Fitting an antibody to the helices of a YdhG-like protein

This site on a bacterial YdhG-like domain-containing protein mixes two kinds of chemistry. Greasy leucine, valine and methionine side chains lie among charged and polar ones on a mostly helical surface. A binder has to cover the first kind without stranding the second away from water or a partner.

The target sequence: MAENKTKATDASIDAYIASRANAQQAADCLVLMTLLEKLTQHAPKMWGPSIVGFDSYRYTYDSGRSGEAPLAGFAIRGRELVVYLSCEDNDEPLFAKLGKHKMSKSCLYFKQLADLDLSVLEQLIVNSIQSVKRRYG

The starting antibody Fv: VH: QVQLQESGPGLVKPSQTLSLTCSFSGFSFSLFSVVIGWIRQPSGKGLEWLAHIFYDDVKSYNPSLKSRLTISKDTSKNQVSLKITSVTAADTAVYFCARMYAAFWALDSWGQGTLVTVSS VL: DIQMTQSTSSLSASVGDRVTITCRASQSIDKRLNWYQQKPGKAVKLLIYWTNLLESGVPSRFSGSGSGTDYTLTISSLQQEDFATYFCQQAYSLPLTFGQGTKLEIK

Computed backbone of the complex, before any changes:
């Protein structure tokens, strides 16, 4: 078989995954990175010590303060993975079909992608990206 | 918009080397999961994957043709090339280049294809 | 190498019909199955990736399902523009391999 070498990512991302993920989580991270890169058309970057982010947006509070955040992203949190979602009210039927998960604020927690319907997860991510772009622009 | 276009010789004599070029635009080849590959289709037959290449020059070849295939890139020209040595009539086909996303290995954008005929 | 078999080479149906195209792998491919549409004179088009993820811009009448070795592409209400040849492709291991194709003819 021809040499199968995955395309290089940011070396800090490789180190992050190697230090934090078990084998199953590492495989799920590869799927998430591919999906989020396809959906955003941006390469992954580390945001702080623990978030793998794709693209960015600038937000401004009513106070006039502003900052940047990743347009899409995920993290490894112990035995769970986290996908960050900007949810809207009409997403509730999708969460009902998603599979085994927990939401806390804008954080979707799950143990493995195999527990989720990947097509439903994709739609939630697309909706989140569209929601962020509509608001911040 | 994403575009890929193949160019090739049209006609090649047996035992010669077939050279194909894929020119592409509308996307960044340097993205983490993006791959450019070559697929062929003999007349009235199915599709056969030949080879693919990442921006960082990682390459894979169909084992059935590996000794005859060379894939390469010229990133300054947004081009990927395929060479097939020692061609025979069995290499007559329409040749496509396509973009793939690794992990899914789905060919989400294809060129129109270029016919190559191997004949004396 | 993983062989992909589309047992039906040609299928006739009418506009409005529900159409199912099947694909079988020679070993389990764990839902790593993609579907393509090929029309004469047009670029080949990705429809479905990894069993049931719909490619952007593909009409929702197209859907996919399956597991293990057995996979299906379904067109819920056939349209005239759906006349084409449909190929499955496994994405489980190299070499990537395709089914032989199913030509869908509209009566």
């Amino acid at each position: 078989m021809a040499e199968n070498k995955t395309k290089a990512t940011d070396a800090s991302i490789d180190a992050y995954i190697a230090s934090r993920a078990n084998a199953q989580q590492a495989a799920d991270c590869l799927v998430l990175m591919t999906l989020l890169e396809k959906l955003t058309q941006h390469a992954p970057k580390m945001w702080g010590p623990s978030i793998v982010g794709f693209d960015s947006y600038r937000y401004t509070y009513d106070s006039g303060r502003s900052g940047e955040a990743p347009l899409a992203g995920f993290a490894i949190r112990g035995r769970e993975l986290v996908v960050y979602l900007s949810c809207e009210d009409n997403d509730e039927p999708l969460f009902a079909k998603l599979g085994k998960h927990k939401m806390s604020k804008s954080c979707l927690y799950f143990k493995q992608l195999a527990d989720l319907d990947l097509s439903v997860l994709e739609q939630l991510i697309v909706n989140s990206i569209q929601s962020v772009k509509r608001r911040y622009g | 918009q994403v575009q890929l276009q193949e160019s090739g010789p049209g006609l090649v004599k047996p035992s010669q080397t077939l050279s194909l070029t894929c020119s592409f635009s509308g996307f960044s080849f340097s993205l983490f999961s993006v791959v450019i590959g070559w697929i062929r289709q003999p007349s009235g037959k199915g599709l056969e994957w030949l080879a693919h290449i990442f921006y960082d020059d990682v390459k894979s070849y169909n084992p059935s043709l590996k000794s005859r295939l060379t894939i390469s890139k010229d990133t300054s020209k947004n081009q990927v090339s395929l060479k097939i040595t020692s061609v025979t009539a069995a290499d007559t086909a329409v040749y496509f280049c396509a973009r793939m996303y690794a992990a899914f290995w789905a060919l989400d954008s294809w060129g129109q294809g270029t016919l190559v005929t191997v004949s004396s | 190498d993983i062989q992909m078999t589309q047992s039906t080479s040609s299928l006739s149906a009418s506009v409005g019909d529900r159409v199912t195209i099947t694909c079988r792998a020679s070993q389990s491919i764990d839902k790593r199955l993609n579907w393509y549409q090929q029309k004469p004179g047009k670029a080949v088009k990705l429809l479905i990736y990894w069993t049931n993820l719909l490619e952007s811009g593909v009409p929702s009448r197209f859907s996919g399902s399956g597991s293990g070795t057995d996979y299906t592409l379904t067109i819920s209400s056939l349209q005239q523009e759906d006349f084409a040849t449909y190929f499955c492709q496994q994405a489980y291991s190299l070499p990537l391999t395709f089914g032989q194709g199913t030509k869908l003819e509209i009566k």

Every structure and binding outcome here is computed, and none is measured. Residues are numbered sequentially along each chain, not by an antibody scheme. Each round is compared with the working design, the best variant so far, and its substitutions carry forward only where stated.

Round 1. Judge the variant with glutamine in place of heavy-chain Ser30 and tyrosine in place of heavy-chain Asp56: does binding drop? Result: No, predicted binding holds about steady. Position 30, in CDR-H1, makes no consistent contact either way. In CDR-H2, Asp56 rests against target Lys7, whereas the tyrosine only grazes target Asp14 and Ile17 in a shifted pose. Neither original side chain seems essential, and the working design stays unchanged.

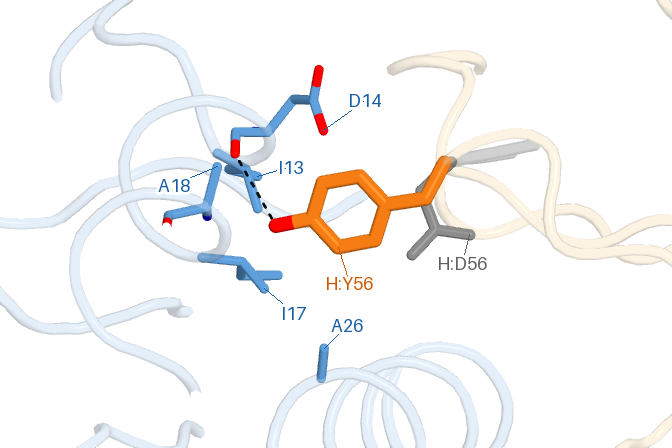
Tyrosine (orange) in place of heavy-chain Asp56 (gray) near target Asp14 and Ile17 (blue), with the old binder overlaid on the new pose. Dashes in these pictures mark polar contacts in a single prediction; a bond that most other predictions lack is treated as absent in the text.

Round 2. Does leucine in place of heavy-chain Phe32 reduce binding? Result: Yes, it sharply reduces predicted binding. This CDR-H1 phenylalanine nestles among target Lys7, Thr9, Leu30, Met33, Glu37 and Pro44. The leucine variant cannot be placed reliably, so its contacts are unknown, but a shorter side chain may fail to span that patch.

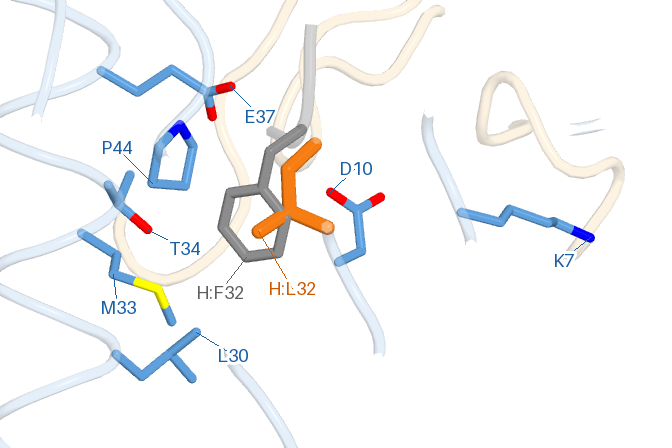
Leucine in place of heavy-chain Phe32, with target Lys7, Met33, Glu37 and Pro44.

Round 3. How does a variant with tryptophan in place of heavy-chain Phe32 and glycine in place of light-chain Asn52 compare with the working design? Result: It is predicted to underperform badly. Phe32 has broad contacts, while Asn52, in CDR-L2, just brushes target Asp117 and Ser119. No dependable pose emerges after the change. The larger ring may fit poorly, or glycine may loosen its loop.

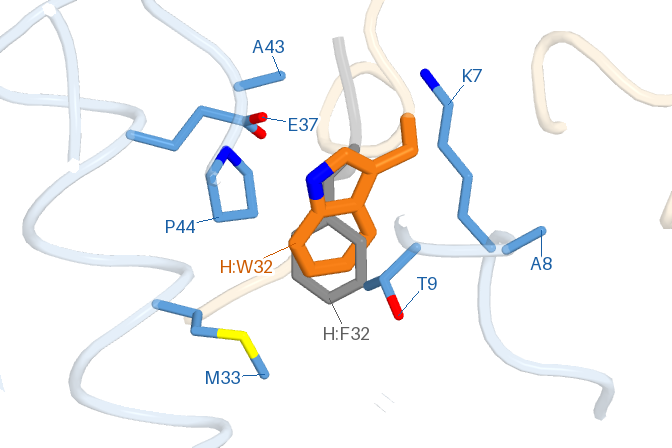
Tryptophan in place of heavy-chain Phe32, overlaid on the earlier pose beside target Lys7, Met33 and Pro44.

Round 4. Judge the variant with arginine in place of heavy-chain Phe32 and glycine in place of heavy-chain Ser60: does binding drop? Result: No, predicted binding climbs. Arginine keeps the contacts with target Met33 and Pro44 and the backbone hydrogen bond to Glu37, and trades the ring's other contacts for a salt bridge to target Asp14. The pose shifts, bringing light-chain Trp50 against target Leu118. A long hydrocarbon stem with a charged tip plausibly suits this greasy patch beside an acid. Position 60, in CDR-H2, has no steady contact before or after, but an indirect contribution remains possible. Both substitutions enter the working design.

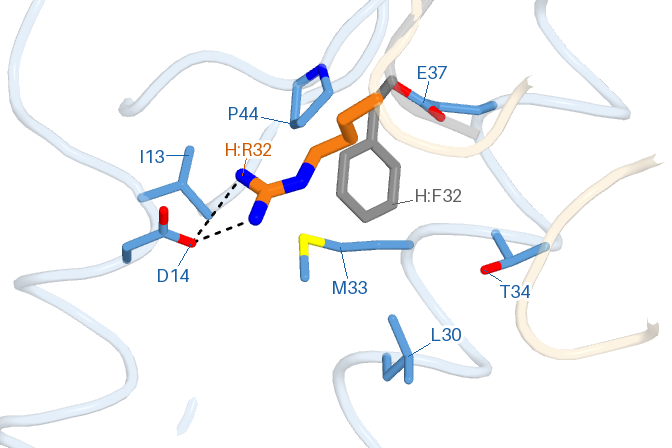
Arginine in place of heavy-chain Phe32, with target Asp14, Met33, Glu37 and Pro44.

Round 5. Does arginine in place of light-chain Leu53 reduce binding? Result: Yes, modelled binding falls steeply. This CDR-L2 leucine lies against target Leu118 and Ser119, and the arginine variant finds no convincing pose. Although target Glu122 is nearby, compact nonpolar packing seems to matter more here than a possible charge pair.

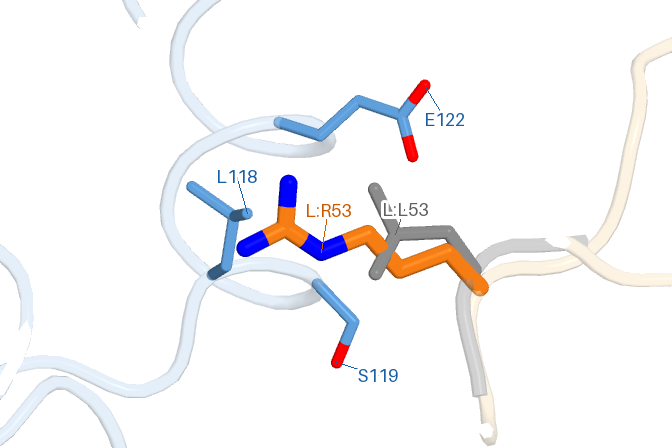
Arginine in place of light-chain Leu53, overlaid on the earlier pose beside target Leu118, Ser119 and Glu122.

Round 6. How does the binder fare with leucine in place of heavy-chain Arg32 and tyrosine in place of heavy-chain Ser33? Result: It is expected to fall far short of the working design. In a shifted pose, leucine touches target Asp10 and Pro44, but the bridge to Asp14 is gone. Tyrosine covers more of the target helix than serine, reaching Leu30 and Met33, yet keeps only the backbone hydrogen bond to Glu37. The extra packing apparently cannot repay the lost polar bonds.

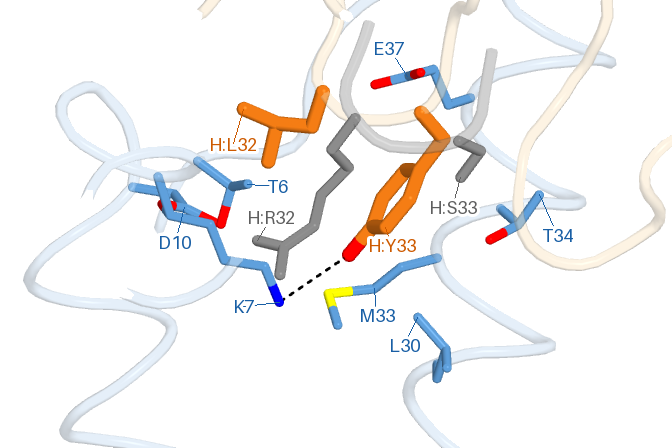
Leucine and tyrosine in place of heavy-chain Arg32 and Ser33, with target Asp10, Leu30, Met33 and Glu37.

Round 7. Judge the variant with tyrosine in place of heavy-chain Leu31 and leucine in place of heavy-chain Ala102: does binding drop? Result: Yes, predicted binding drops a long way. Leu31, in CDR-H1, fits against target Glu37, Gln41, His42 and Ala43, while Ala102, in CDR-H3, makes a backbone hydrogen bond to target Thr34. The variant has no trustworthy pose. Added bulk at either position could be responsible.

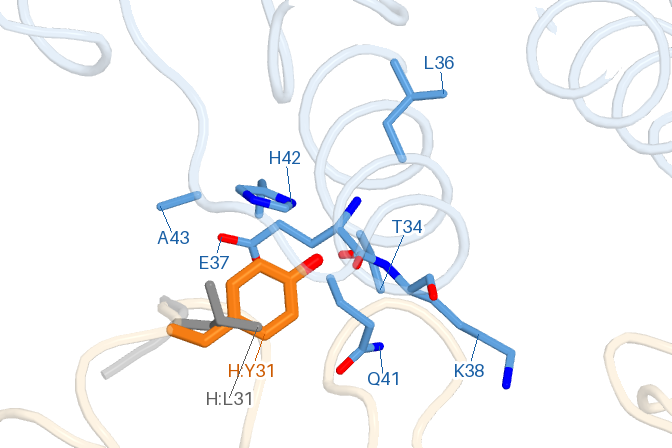
Tyrosine in place of heavy-chain Leu31, overlaid on the earlier pose beside target Glu37, Gln41 and His42.

Round 8. Do tryptophan in place of heavy-chain Leu31 and asparagine in place of light-chain Tyr49 reduce binding? Result: Yes, computed binding is greatly reduced. Tyr49, a framework residue, leans on target Lys38 and hydrogen-bonds to Glu122. The new complex is too uncertain to read. Asparagine may be too short for those contacts, and tryptophan may crowd the target loop where Leu31 sits.

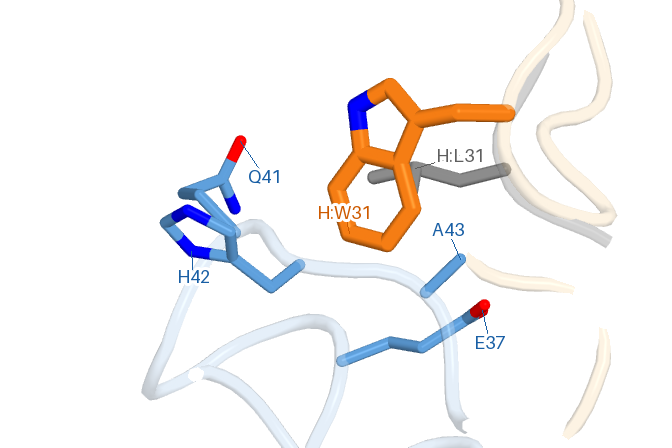
Tryptophan in place of heavy-chain Leu31, overlaid on the earlier pose beside target Gln41, His42 and Ala43.

Round 9. How does tryptophan in place of heavy-chain Tyr101 affect the binder? Result: The variant is predicted to outperform the working design. This CDR-H3 tyrosine touches target Lys38 and hydrogen-bonds to Gln41. Tryptophan gives up that bond but spreads across target Thr34, Glu37, Lys38 and Gln41, while heavy-chain Ala103 moves its contact from target Leu30 to Val31. Polar side chains have hydrocarbon portions too, and the broader ring probably covers them better. The substitution is kept.

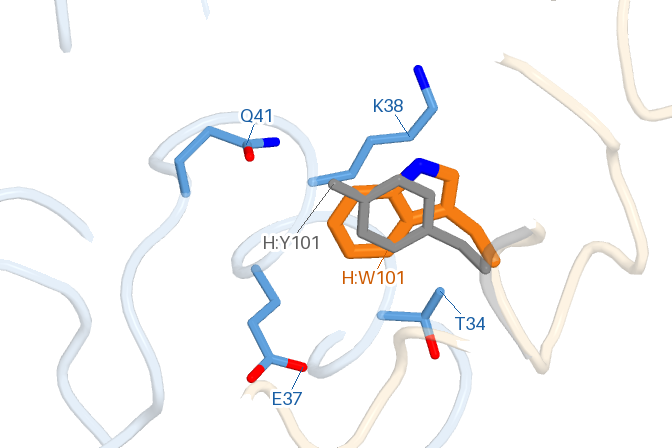
Tryptophan in place of heavy-chain Tyr101, with target Thr34, Glu37, Lys38 and Gln41.

Round 10. Judge the variant with alanine in place of heavy-chain Val35 and glycine in place of light-chain Ala91: does binding drop? Result: No, modelled binding rises. These positions, in CDR-H1 and CDR-L3 respectively, make no lasting contact with the target before or after, so the contacts do not explain the gain. Both substitutions join the working design.

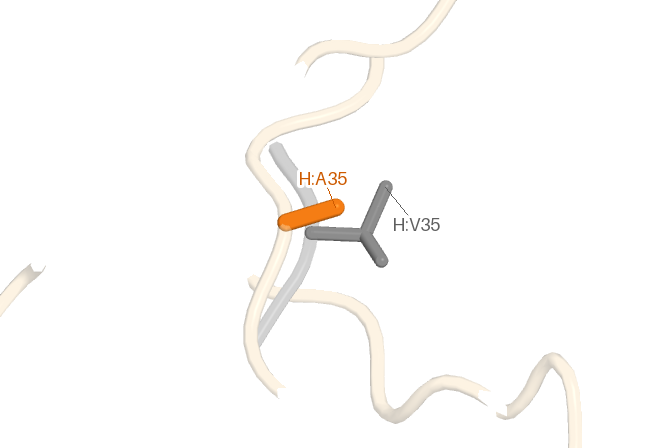
Alanine in place of heavy-chain Val35, with no target residue close enough to draw.

Round 11. Do asparagine in place of heavy-chain Leu31 and phenylalanine in place of heavy-chain Arg32 reduce binding? Result: Yes, predicted binding is much weaker, with no reliable pose. Phenylalanine cannot form arginine's bridge to target Asp14, and asparagine puts a polar amide where leucine meets the target loop. The starting design docks with Phe32, which casts some suspicion on the asparagine, though this round does not separate them.

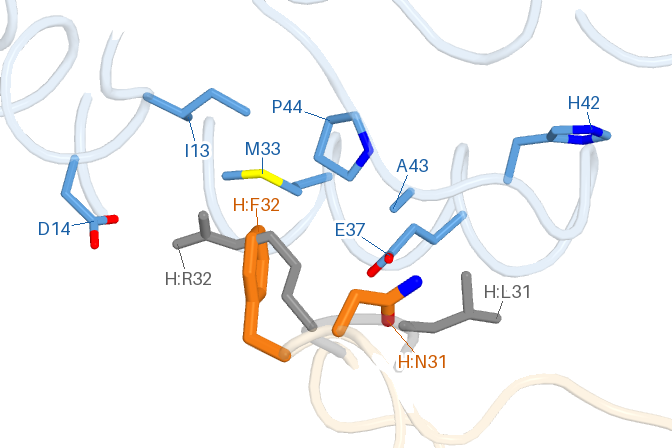
Asparagine and phenylalanine in place of heavy-chain Leu31 and Arg32, overlaid on the earlier pose beside target Asp14, Glu37 and His42.

Round 12. How does a variant with asparagine in place of light-chain Tyr49 and aspartate in place of light-chain Asn52 compare? Result: It is predicted to trail the working design by a wide margin. Tyrosine's packing against target Lys38 dwindles to a glancing touch, and heavy-chain Trp101 loses target Gln41. Where neutral Asn52 skims target Asp117, aspartate brings negative charges together. Lost packing and repulsion could both contribute.

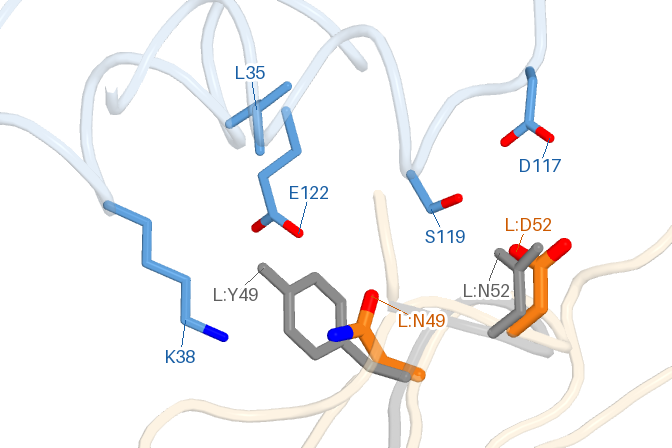
Asparagine and aspartate in place of light-chain Tyr49 and Asn52, with target Lys38, Asp117 and Ser119.

Round 13. Judge the variant with phenylalanine in place of heavy-chain Trp101 and leucine in place of heavy-chain Ala103: does binding drop? Result: Yes, computed binding drops sharply. Of tryptophan's contacts, the smaller ring keeps only target Lys38. Leucine adds target Leu30 but lacks alanine's backbone hydrogen bond to Thr34. Heavy-chain Phe104 also trades target Val31 for Lys38, and heavy-chain Arg32 loses target Met33. Together, the substitutions seem to seat CDR-H3 less snugly.

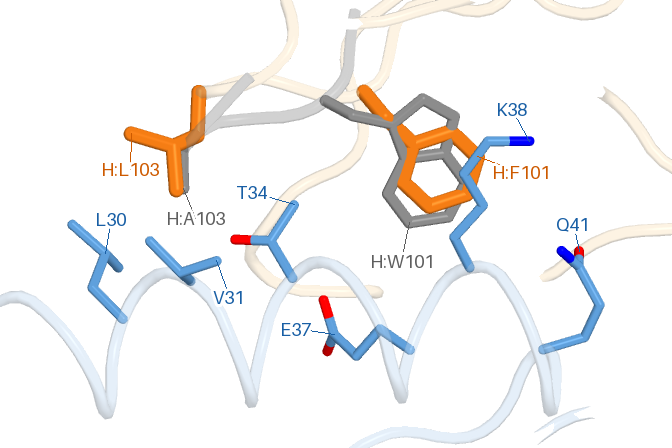
Phenylalanine and leucine in place of heavy-chain Trp101 and Ala103, with target Leu30, Thr34 and Lys38.

Round 14. Does isoleucine in place of heavy-chain Ser33 reduce binding? Result: Yes, it greatly reduces predicted binding. Serine touches target Thr34 and holds Glu37 through backbone and side-chain hydrogen bonds. Isoleucine merely rests against target Met33 and Glu37. Its heavy-chain neighbors suffer too: Arg32 loses its backbone bond to Glu37, and Leu31 parts from target Gln41 and His42. A small hydroxyl side chain probably lets CDR-H1 close around the glutamate.

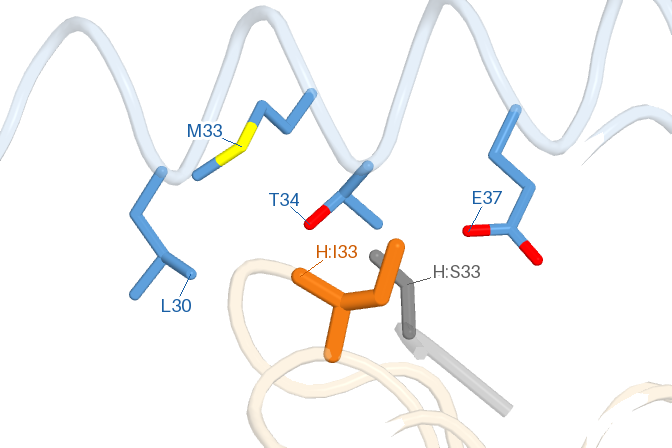
Isoleucine in place of heavy-chain Ser33, with target Met33, Thr34 and Glu37.

Round 15. How does tyrosine in place of heavy-chain Phe104 affect the binder? Result: The variant is expected to perform far worse than the working design. This CDR-H3 phenylalanine covers target Val31, Thr34 and Leu35. Tyrosine loses Val31, heavy-chain Ala103 loses its backbone bond to target Thr34, and heavy-chain Trp101 leaves target Gln41. The added hydroxyl likely sits poorly on this largely nonpolar patch and displaces the loop.

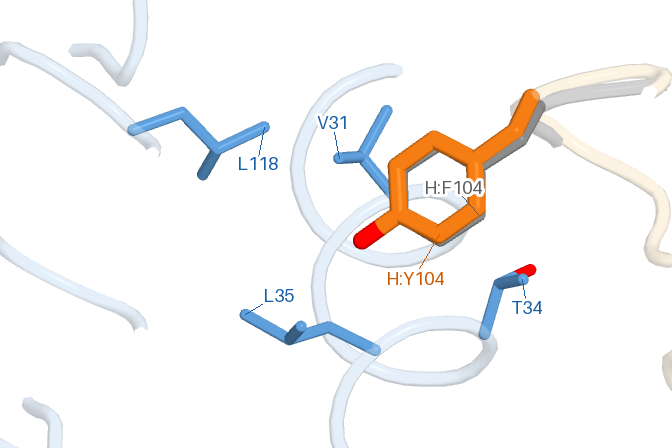
Tyrosine in place of heavy-chain Phe104, with target Val31, Thr34 and Leu35.

The best design overall comes from round 10. It carries heavy-chain Arg32, Ala35, Gly60 and Trp101 with light-chain Gly91, has a confidently modelled interface, and is predicted to bind far better than the start.

Its sequence: VH: QVQLQESGPGLVKPSQTLSLTCSFSGFSFSLRSVAIGWIRQPSGKGLEWLAHIFYDDVKGYNPSLKSRLTISKDTSKNQVSLKITSVTAADTAVYFCARMWAAFWALDSWGQGTLVTVSS VL: DIQMTQSTSSLSASVGDRVTITCRASQSIDKRLNWYQQKPGKAVKLLIYWTNLLESGVPSRFSGSGSGTDYTLTISSLQQEDFATYFCQQGYSLPLTFGQGTKLEIK

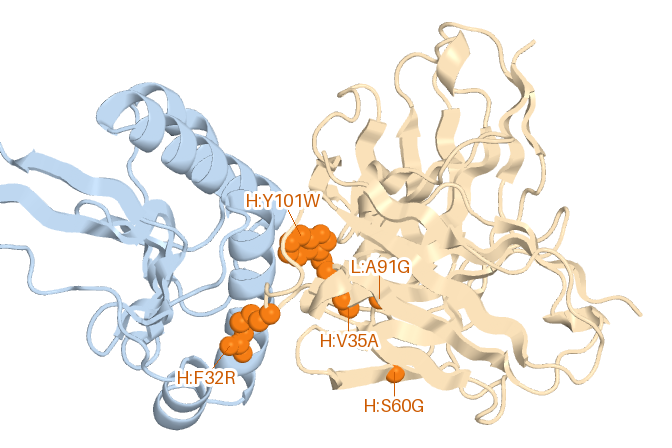
The final complex, with the target pale blue, the binder pale orange and side chains that differ from the start as orange spheres.

So what does this target want? In the heavy chain's CDR-H1, the predictions favor a medium-sized nonpolar Leu31 against the target loop, a long, positive Arg32 reaching target Asp14, and a small Ser33 hydrogen-bonding to target Glu37. In CDR-H3, they favor a broad Trp101 across the helix, a compact Ala103 beside target Thr34, and a hydroxyl-free Phe104 on target Val31 and Leu35.

On the light chain, the favored design sets the Tyr49 ring and the negative Glu55 against target Lys38, with hydrophobic Trp50 and Leu53 on target Leu118. Trp50 and Glu55 are never varied, so their value is inferred from contacts alone.

The predictions argue most directly against leucine at heavy-chain 32, isoleucine at heavy-chain 33, tyrosine at heavy-chain 104 and arginine at light-chain 53. With less certainty, because the substitutions come in pairs, they also discourage aromatic or polar residues at heavy-chain 31, bulk at heavy-chain 102 and 103, a short side chain at light-chain 49, and a negative charge beside target Asp117.